Biochemist: The target is a bacterial DUF4242 domain-containing protein: MPKYVIEREIPGAGKLSGEQLKAISQASCGVLSNMGPQIQWVHSYVTADKIYCVYIAPNEEMVREHAKQGGFPANTISEVATIIDPTTAE

The starting minibinder is: DDEEEREMRRRARRAERELRSRGSELVEAVRGRFRFMRSKIRKARRRGRGSRAEARSLLSKFRIIVEILLQ

This is the structural model for those sequences.
Amino acid sequence: MPKYVIEREIPGAGKLSGEQLKAISQASCGVLSNMGPQIQWVHSYVTADKIYCVYIAPNEEMVREHAKQGGFPANTISEVATIIDPTTAE
Amino acid sequence: DDEEEREMRRRARRAERELRSRGSELVEAVRGRFRFMRSKIRKARRRGRGSRAEARSLLSKFRIIVEILLQ
Repeated sequence: MPKYVIEREIPGAGKLSGEQLKAISQASCGVLSNMGPQIQWVHSYVTADKIYCVYIAPNEEMVREHAKQGGFPANTISEVATIIDPTTAE
Repeated sequence: DDEEEREMRRRARRAERELRSRGSELVEAVRGRFRFMRSKIRKARRRGRGSRAEARSLLSKFRIIVEILLQ
């Protein structure tokens, strides 16, 4: 099943408190519960003004629908072609 | 007739006006979030028991998200 990286521009994301991050996480989980098990949130990297979210889903349209239903920006959606790490050099 | 839904709508409209005046694309995020939460409140109301407590929780979560988008 395809994996996607979604870039979300959220000014001040890197300064969000633990409580605020919990609220965003609960919001995402609420939408996922509504959409069913075909779309899965893996994790997200929170940077200064951008959140990079990693999802598993059947297609890009489902990722866009999650963003639309949840009221999350989805500025760029990229399908993962492959994953590399130090073991790839071996 | 649902006080939590009405308050949520008022907050959404206020946030949309502010974000629109800034030229922010986050207006659509607020609109989407409101529609999702309104759907959840209405579903809880159809179930009956415990729906007021659930609606209050949903409003609290909505408020926090809107504040994040407004900062």

Structural biologist: Every structure and binding outcome here comes from computation rather than experiment.

Biochemist: The binder's Lys61, in helix 3, only grazes target Gln26. Should Lys61Asn bind worse than the starting design?

Structural biologist: No, it is predicted to bind far better. Asn61 hydrogen-bonds to the backbone of target Ala23, while binder Arg33 gains hydrogen bonds to the target backbone at Lys68 and Gln69 and packing against Gly71. The short amide probably lets the helices settle against the target. This variant becomes the template for further changes.

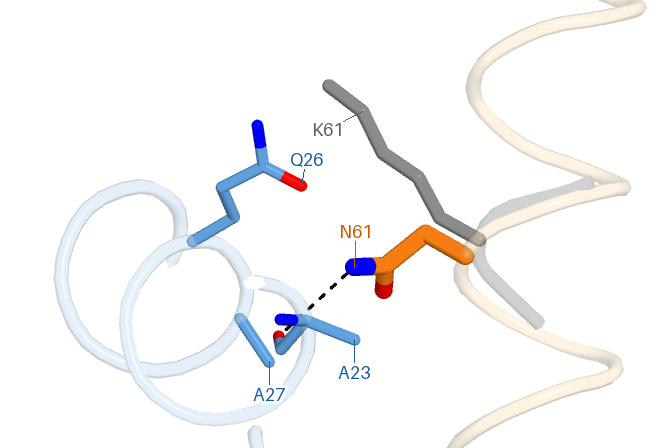
Lys61Asn, with the old side chain gray, the new one orange, and target Ala23, Gln26 and Ala27 blue. Dashes in these pictures mark polar contacts in a single prediction; some don't hold up in repeat predictions, and the text doesn't count them.

Biochemist: In binder helix 3, Ile68 rests against target Leu16, Gln20 and Ile24, while the binder's terminal Gln71 brushes target Pro11. What does Ile68Thr+Gln71Lys do to complex formation?

Structural biologist: It is predicted to be strongly disfavoured, with no reliable pose. Threonine may be too small and polar for that largely hydrophobic patch, though either change could be responsible.

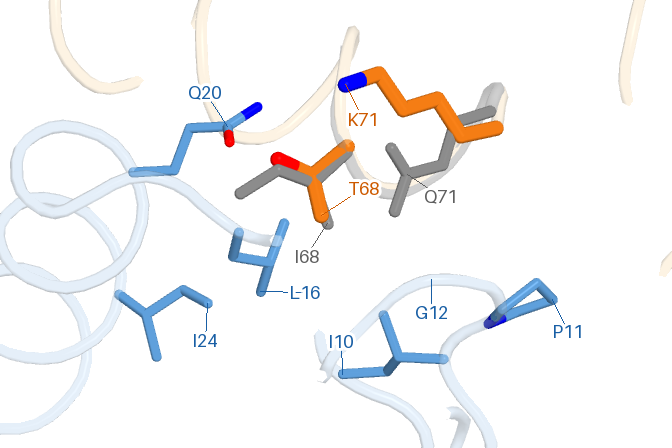
Ile68Thr+Gln71Lys overlaid on the template's pose, near target Pro11, Leu16, Gln20 and Ile24.

Biochemist: Binder Asp2, in a loop, has no steady contact, and Ala29 in helix 2 lies against target Gly71. Is Asp2Ser+Ala29Ile an improvement?

Structural biologist: Yes, a predicted improvement, and both changes enter the template. Ile29 reaches target Phe72 as well as Gly71, which binder Ile65 now also touches. A larger hydrophobic side chain plausibly covers this target loop better, but its effect isn't separated from that of Asp2Ser.

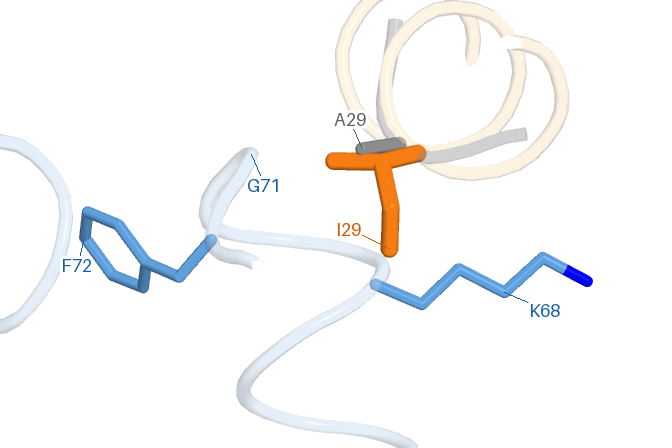
Ala29Ile beside target Lys68, Gly71 and Phe72.

Biochemist: Gly32, in binder helix 2, lightly touches target Lys68 and Gln69. Would Gly32Pro bind worse than the template?

Structural biologist: Yes, far worse in the prediction, and no dependable pose emerges. Proline lacks a backbone amide hydrogen and probably distorts the helix where it passes close to the target.

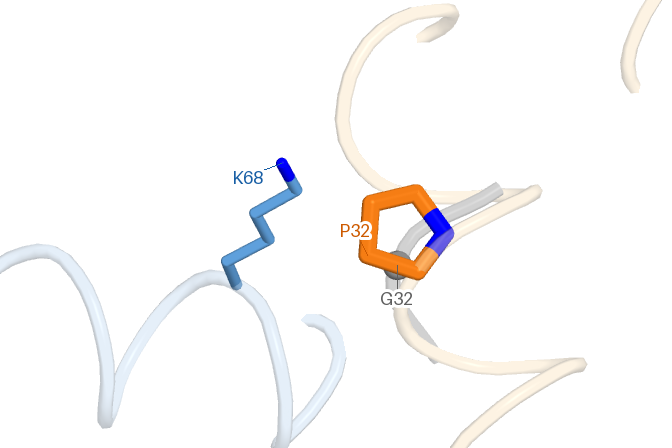
Gly32Pro overlaid on the template's pose, near target Lys68.

Biochemist: In that same helix, Arg35 skims target Lys68, and Phe36 sits against target Val31, Asn34 and Gln69. How does Arg35Gln+Phe36Gln affect complex formation?

Structural biologist: It is expected to be heavily disfavoured, and the binder can't be placed with confidence. I suspect the lost aromatic packing, although this pair alone can't establish that.

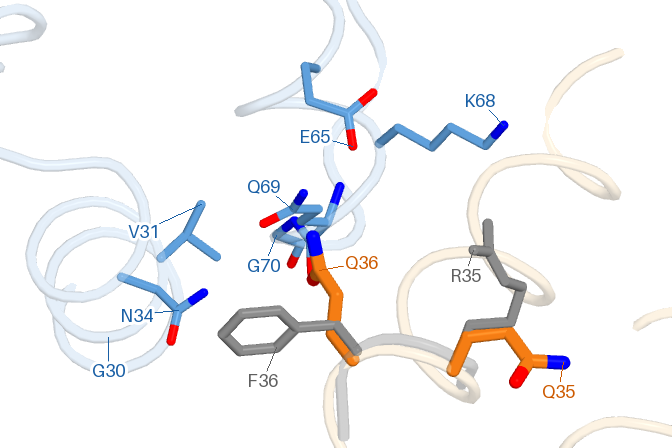
Arg35Gln+Phe36Gln on the template's pose, with target Val31, Asn34, Lys68 and Gln69.

Biochemist: Ile65, in binder helix 3, contacts target Ala23, Ile24, Ala27 and Gly71. Does Ile65Thr improve binding?

Structural biologist: No, it is a large predicted regression, without a convincing pose. Threonine keeps the branched shape but is shorter, and its hydroxyl probably suits this nonpolar surface poorly.

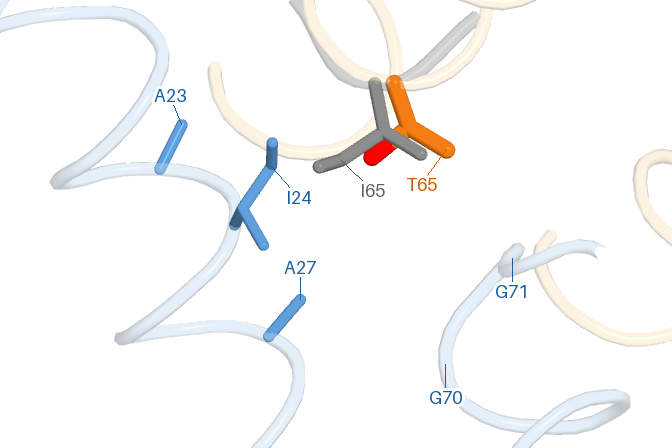
Ile65Thr on the template's pose, with target Ala23, Ile24, Ala27 and Gly71.

Biochemist: Back to the binder's ring against target Val31, Asn34 and Gln69: should Phe36Ala alone weaken binding?

Structural biologist: Yes, predicted binding falls sharply, leaving no trustworthy pose. Alanine suits a helix well, so the likely cause is the missing ring, whose broad surface a methyl group can't replace.

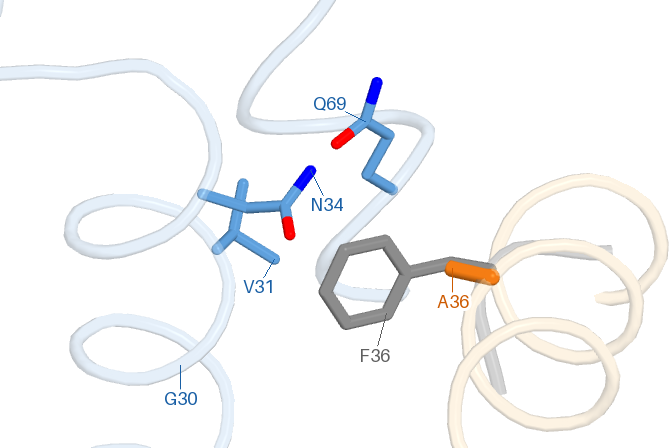
Phe36Ala overlaid on the template's pose, near target Gly30, Val31, Asn34 and Gln69.

Biochemist: Binder Gly32 grazes target Lys68 and Gln69, and Leu69 in binder helix 3 just reaches target Gly71 and Pro73. What do you predict for Gly32Tyr+Leu69Thr?

Structural biologist: Complex formation is predicted to be strongly disfavoured, with no clear placement. Tyrosine may crowd the target, or threonine may weaken the binder's own helix packing; the two can't be disentangled.

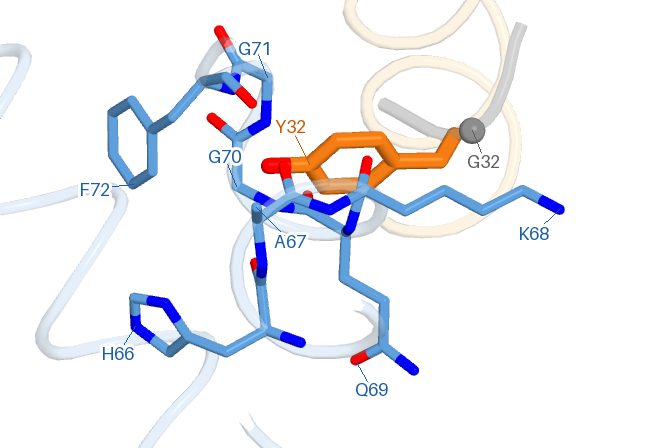
Gly32Tyr on the template's pose, with target Lys68, Gln69, Gly70 and Gly71.

Biochemist: Arg33, in binder helix 2, lies against target Ala27, Gly70 and Gly71. It hydrogen-bonds backbone to backbone with target Lys68, and also to the backbone of target Gln69. Is Arg33Glu an improvement?

Structural biologist: No, the computed result is a severe regression with no reliable pose. Glutamate is shorter, and its negative side chain can't donate hydrogen bonds, probably a poor match for backbone carbonyls.

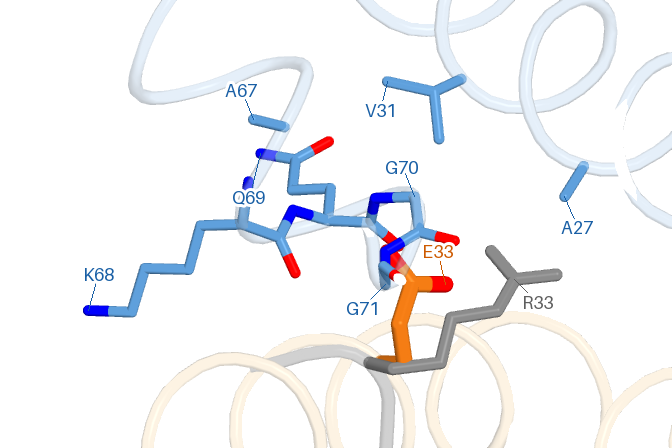
Arg33Glu on the template's pose, with target Ala27, Lys68, Gln69, Gly70 and Gly71.

Biochemist: Ile64, in binder helix 3, leans on target Glu19, Gln20 and Ala23. Should Ile64Ala bind less well than the template?

Structural biologist: Yes, it is expected to bind far less well, and its position is uncertain. Isoleucine presumably covers the target's alanine and the carbon stems of those polar neighbours, which takes some bulk.

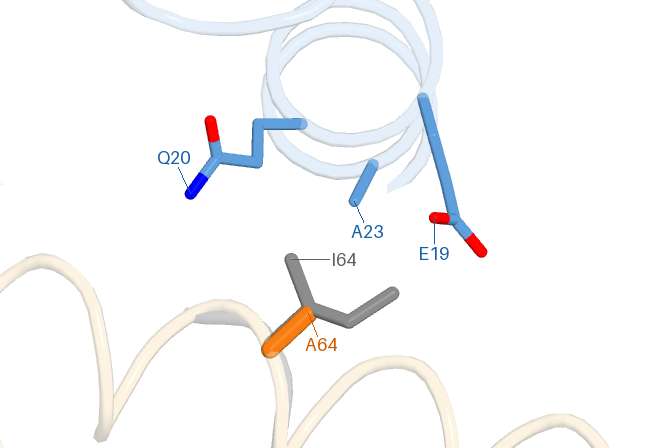
Ile64Ala overlaid on the template's pose, near target Glu19, Gln20 and Ala23.

Biochemist: What happens to complex formation with Gly32Asn, at the binder glycine that skims target Lys68 and Gln69?

Structural biologist: It is predicted to be strongly disfavoured, although a pose remains. Asn32 packs against target Lys68, but binder Arg33 loses its backbone bond to that residue and gains one to target Gly70. Binder Asn61 adds a hydrogen bond to target Gln26, and binder Ile65 shifts from target Gly71 to Phe72. New contacts needn't mean a better fit: all the replacements here are consistent with glycine allowing a close approach.

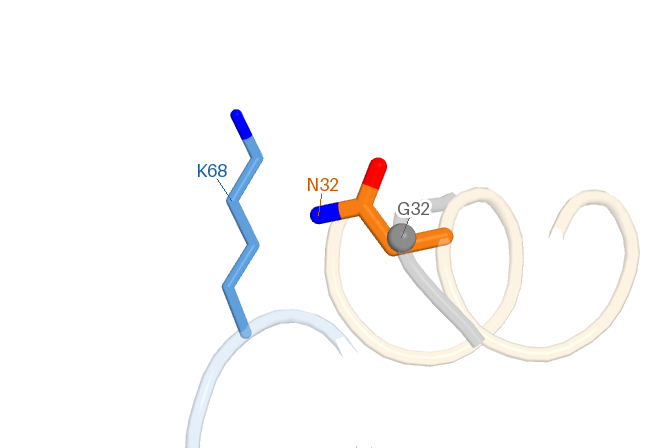
Gly32Asn beside target Lys68.

Biochemist: Binder Arg33 meets target Ala27 and the stretch from Lys68 to Gly71, while binder Gln71 brushes target Pro11 and Leu16. Does Arg33Leu+Gln71Met improve binding?

Structural biologist: No, it is a large modelled regression with no credible pose. Leucine's side chain, like glutamate's, lacks arginine's reach and hydrogen-bond donors. That may explain it, though Gln71Met could contribute.

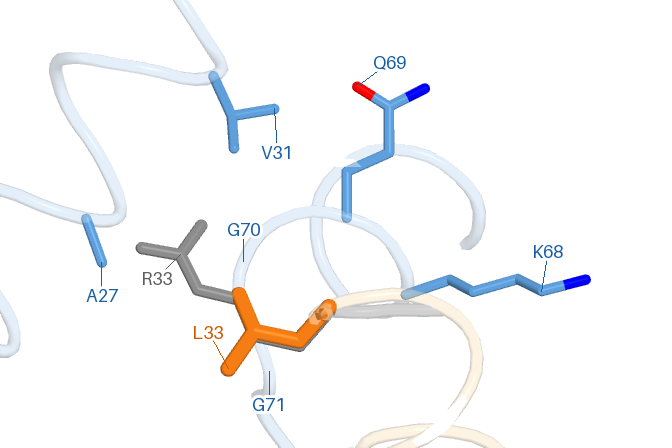
Arg33Leu on the template's pose, with target Ala27, Lys68, Gln69 and Gly71.

Biochemist: Binder Ile68 covers target Leu16, Gln20 and Ile24. Would Ile68Ala bind worse?

Structural biologist: Yes, far worse by prediction, with no dependable placement. This isolates the position and suggests that the patch needs a large hydrophobic side chain, which also fits the earlier threonine variant.

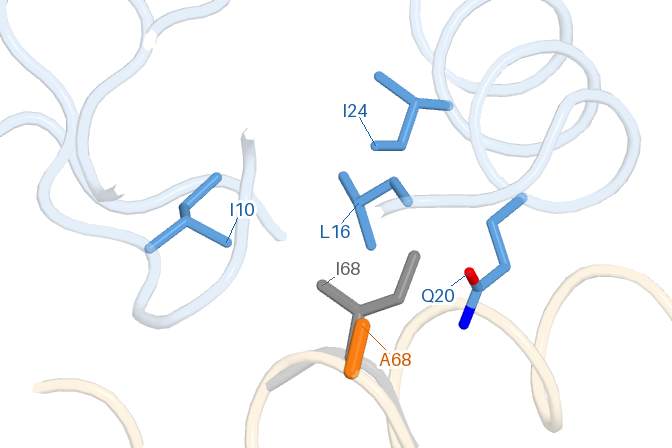
Ile68Ala overlaid on the template's pose, near target Ile10, Leu16, Gln20 and Ile24.

Biochemist: Ser24, in binder helix 2, makes no lasting target contact. How does Ser24Glu affect complex formation?

Structural biologist: It is predicted to be favoured, so this change joins the template. Glu24 has no steady contact either, and binder Leu26 loses its packing against target Pro73. The contacts don't explain the gain.

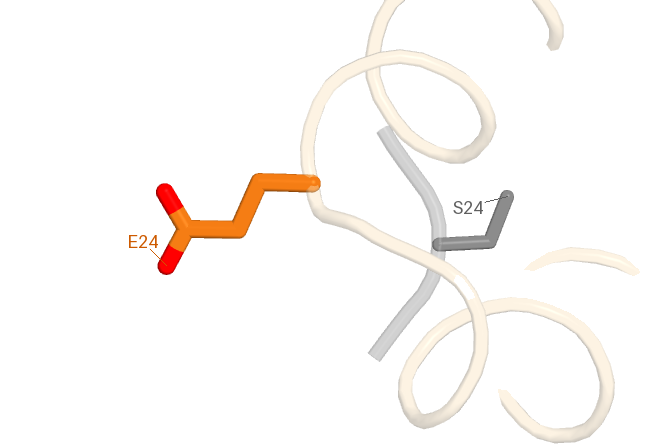
Ser24Glu, with the previous binder overlaid on the new pose and no target residue near enough to draw.

Biochemist: Binder Ile29 now rests on target Gly71, Phe72 and Pro73, and binder Gln71 hydrogen-bonds to the backbone of target Pro11. Is Ile29Pro+Gln71Lys an improvement?

Structural biologist: No, it is a large predicted regression. Pro29 keeps target Gly71 and Phe72, while Lys71 only grazes target Pro11, Gly12 and Leu16. Binder Leu26 regains target Pro73, and binder Ile65 gains target Phe72 but loses Ala23, Ile24 and Ala27. Proline may distort helix 2 and shift the binder, though the lost hydrogen bond could also matter.

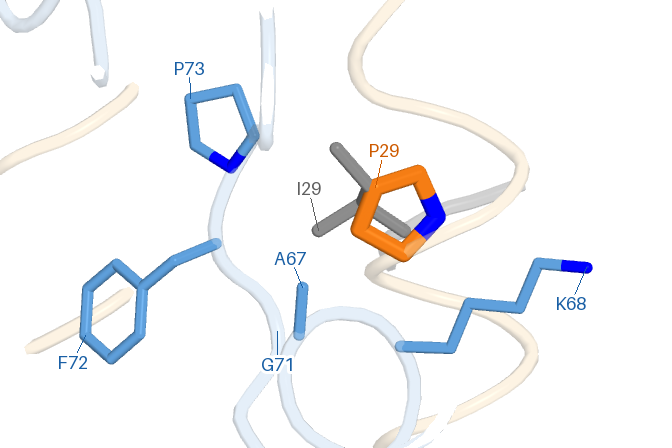
Ile29Pro beside target Gly71, Phe72 and Pro73.

Biochemist: Arg11, in binder helix 1, has no steady target contact, and binder Asn61 bonds to the backbone of target Ala23. Should Arg11Met+Asn61Thr bind worse than the template?

Structural biologist: Yes, it is predicted to be far worse, with no reliable pose. Threonine may be too short for that hydrogen bond, as lysine was perhaps too long, but I can't exclude an effect of Arg11Met.

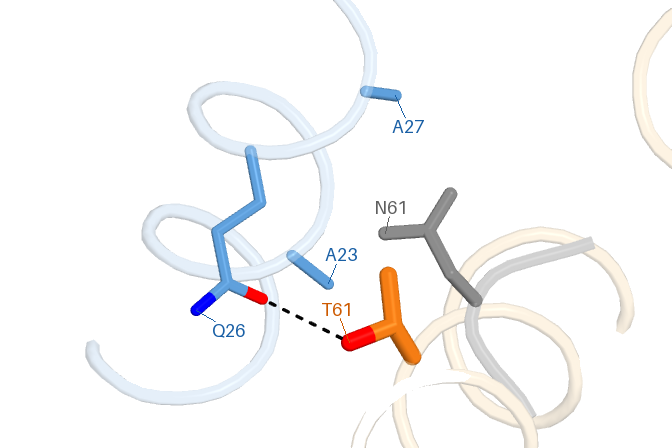
Asn61Thr beside target Ala23, Gln26 and Ala27.

Biochemist: Which design comes out best overall?

Structural biologist: The one carrying Asp2Ser+Ser24Glu+Ala29Ile+Lys61Asn, which has a confidently modelled interface and is predicted to bind far better than the start. Its sequence is: DSEEEREMRRRARRAERELRSRGEELVEIVRGRFRFMRSKIRKARRRGRGSRAEARSLLSNFRIIVEILLQ

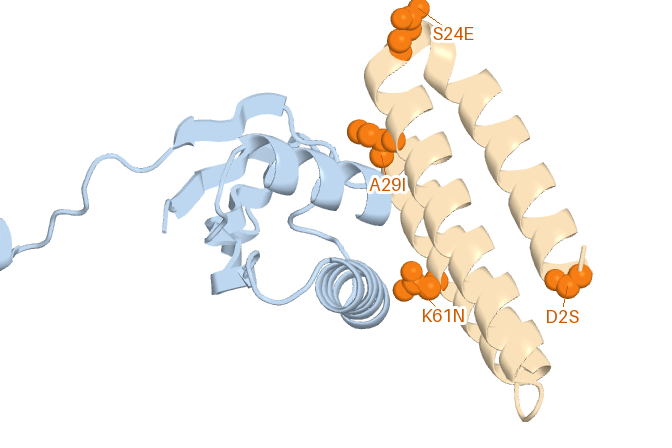
The final complex, with the target pale blue, the binder pale orange and side chains that differ from the start as orange spheres.

Biochemist: So what does this target want from a binder?

Structural biologist: The predictions favour hydrophobic packing together with hydrogen bonds to the target's backbone. On binder helix 3, that means bulky nonpolar side chains, Ile64, Ile65 and Ile68, over the target surface around Leu16, Gln20, Ala23 and Ile24. Beside them, a short amide, Asn61, bonds to target Ala23.

On binder helix 2, they favour an aromatic Phe36 against target Val31, Asn34 and Gln69, a long hydrogen-bond donor, Arg33, along target Lys68 to Gly71, and glycine at 32. Binder Ile29 on the target's Gly71 to Pro73 loop and binder Gln71 at target Pro11 look useful, though neither is changed alone. Binder Glu24 is favoured without any steady contact.

They argue against shrinking the hydrophobic side chains or making them polar, replacing Arg33 with an acidic or nonpolar residue, adding bulk at binder position 32, and putting proline into helix 2.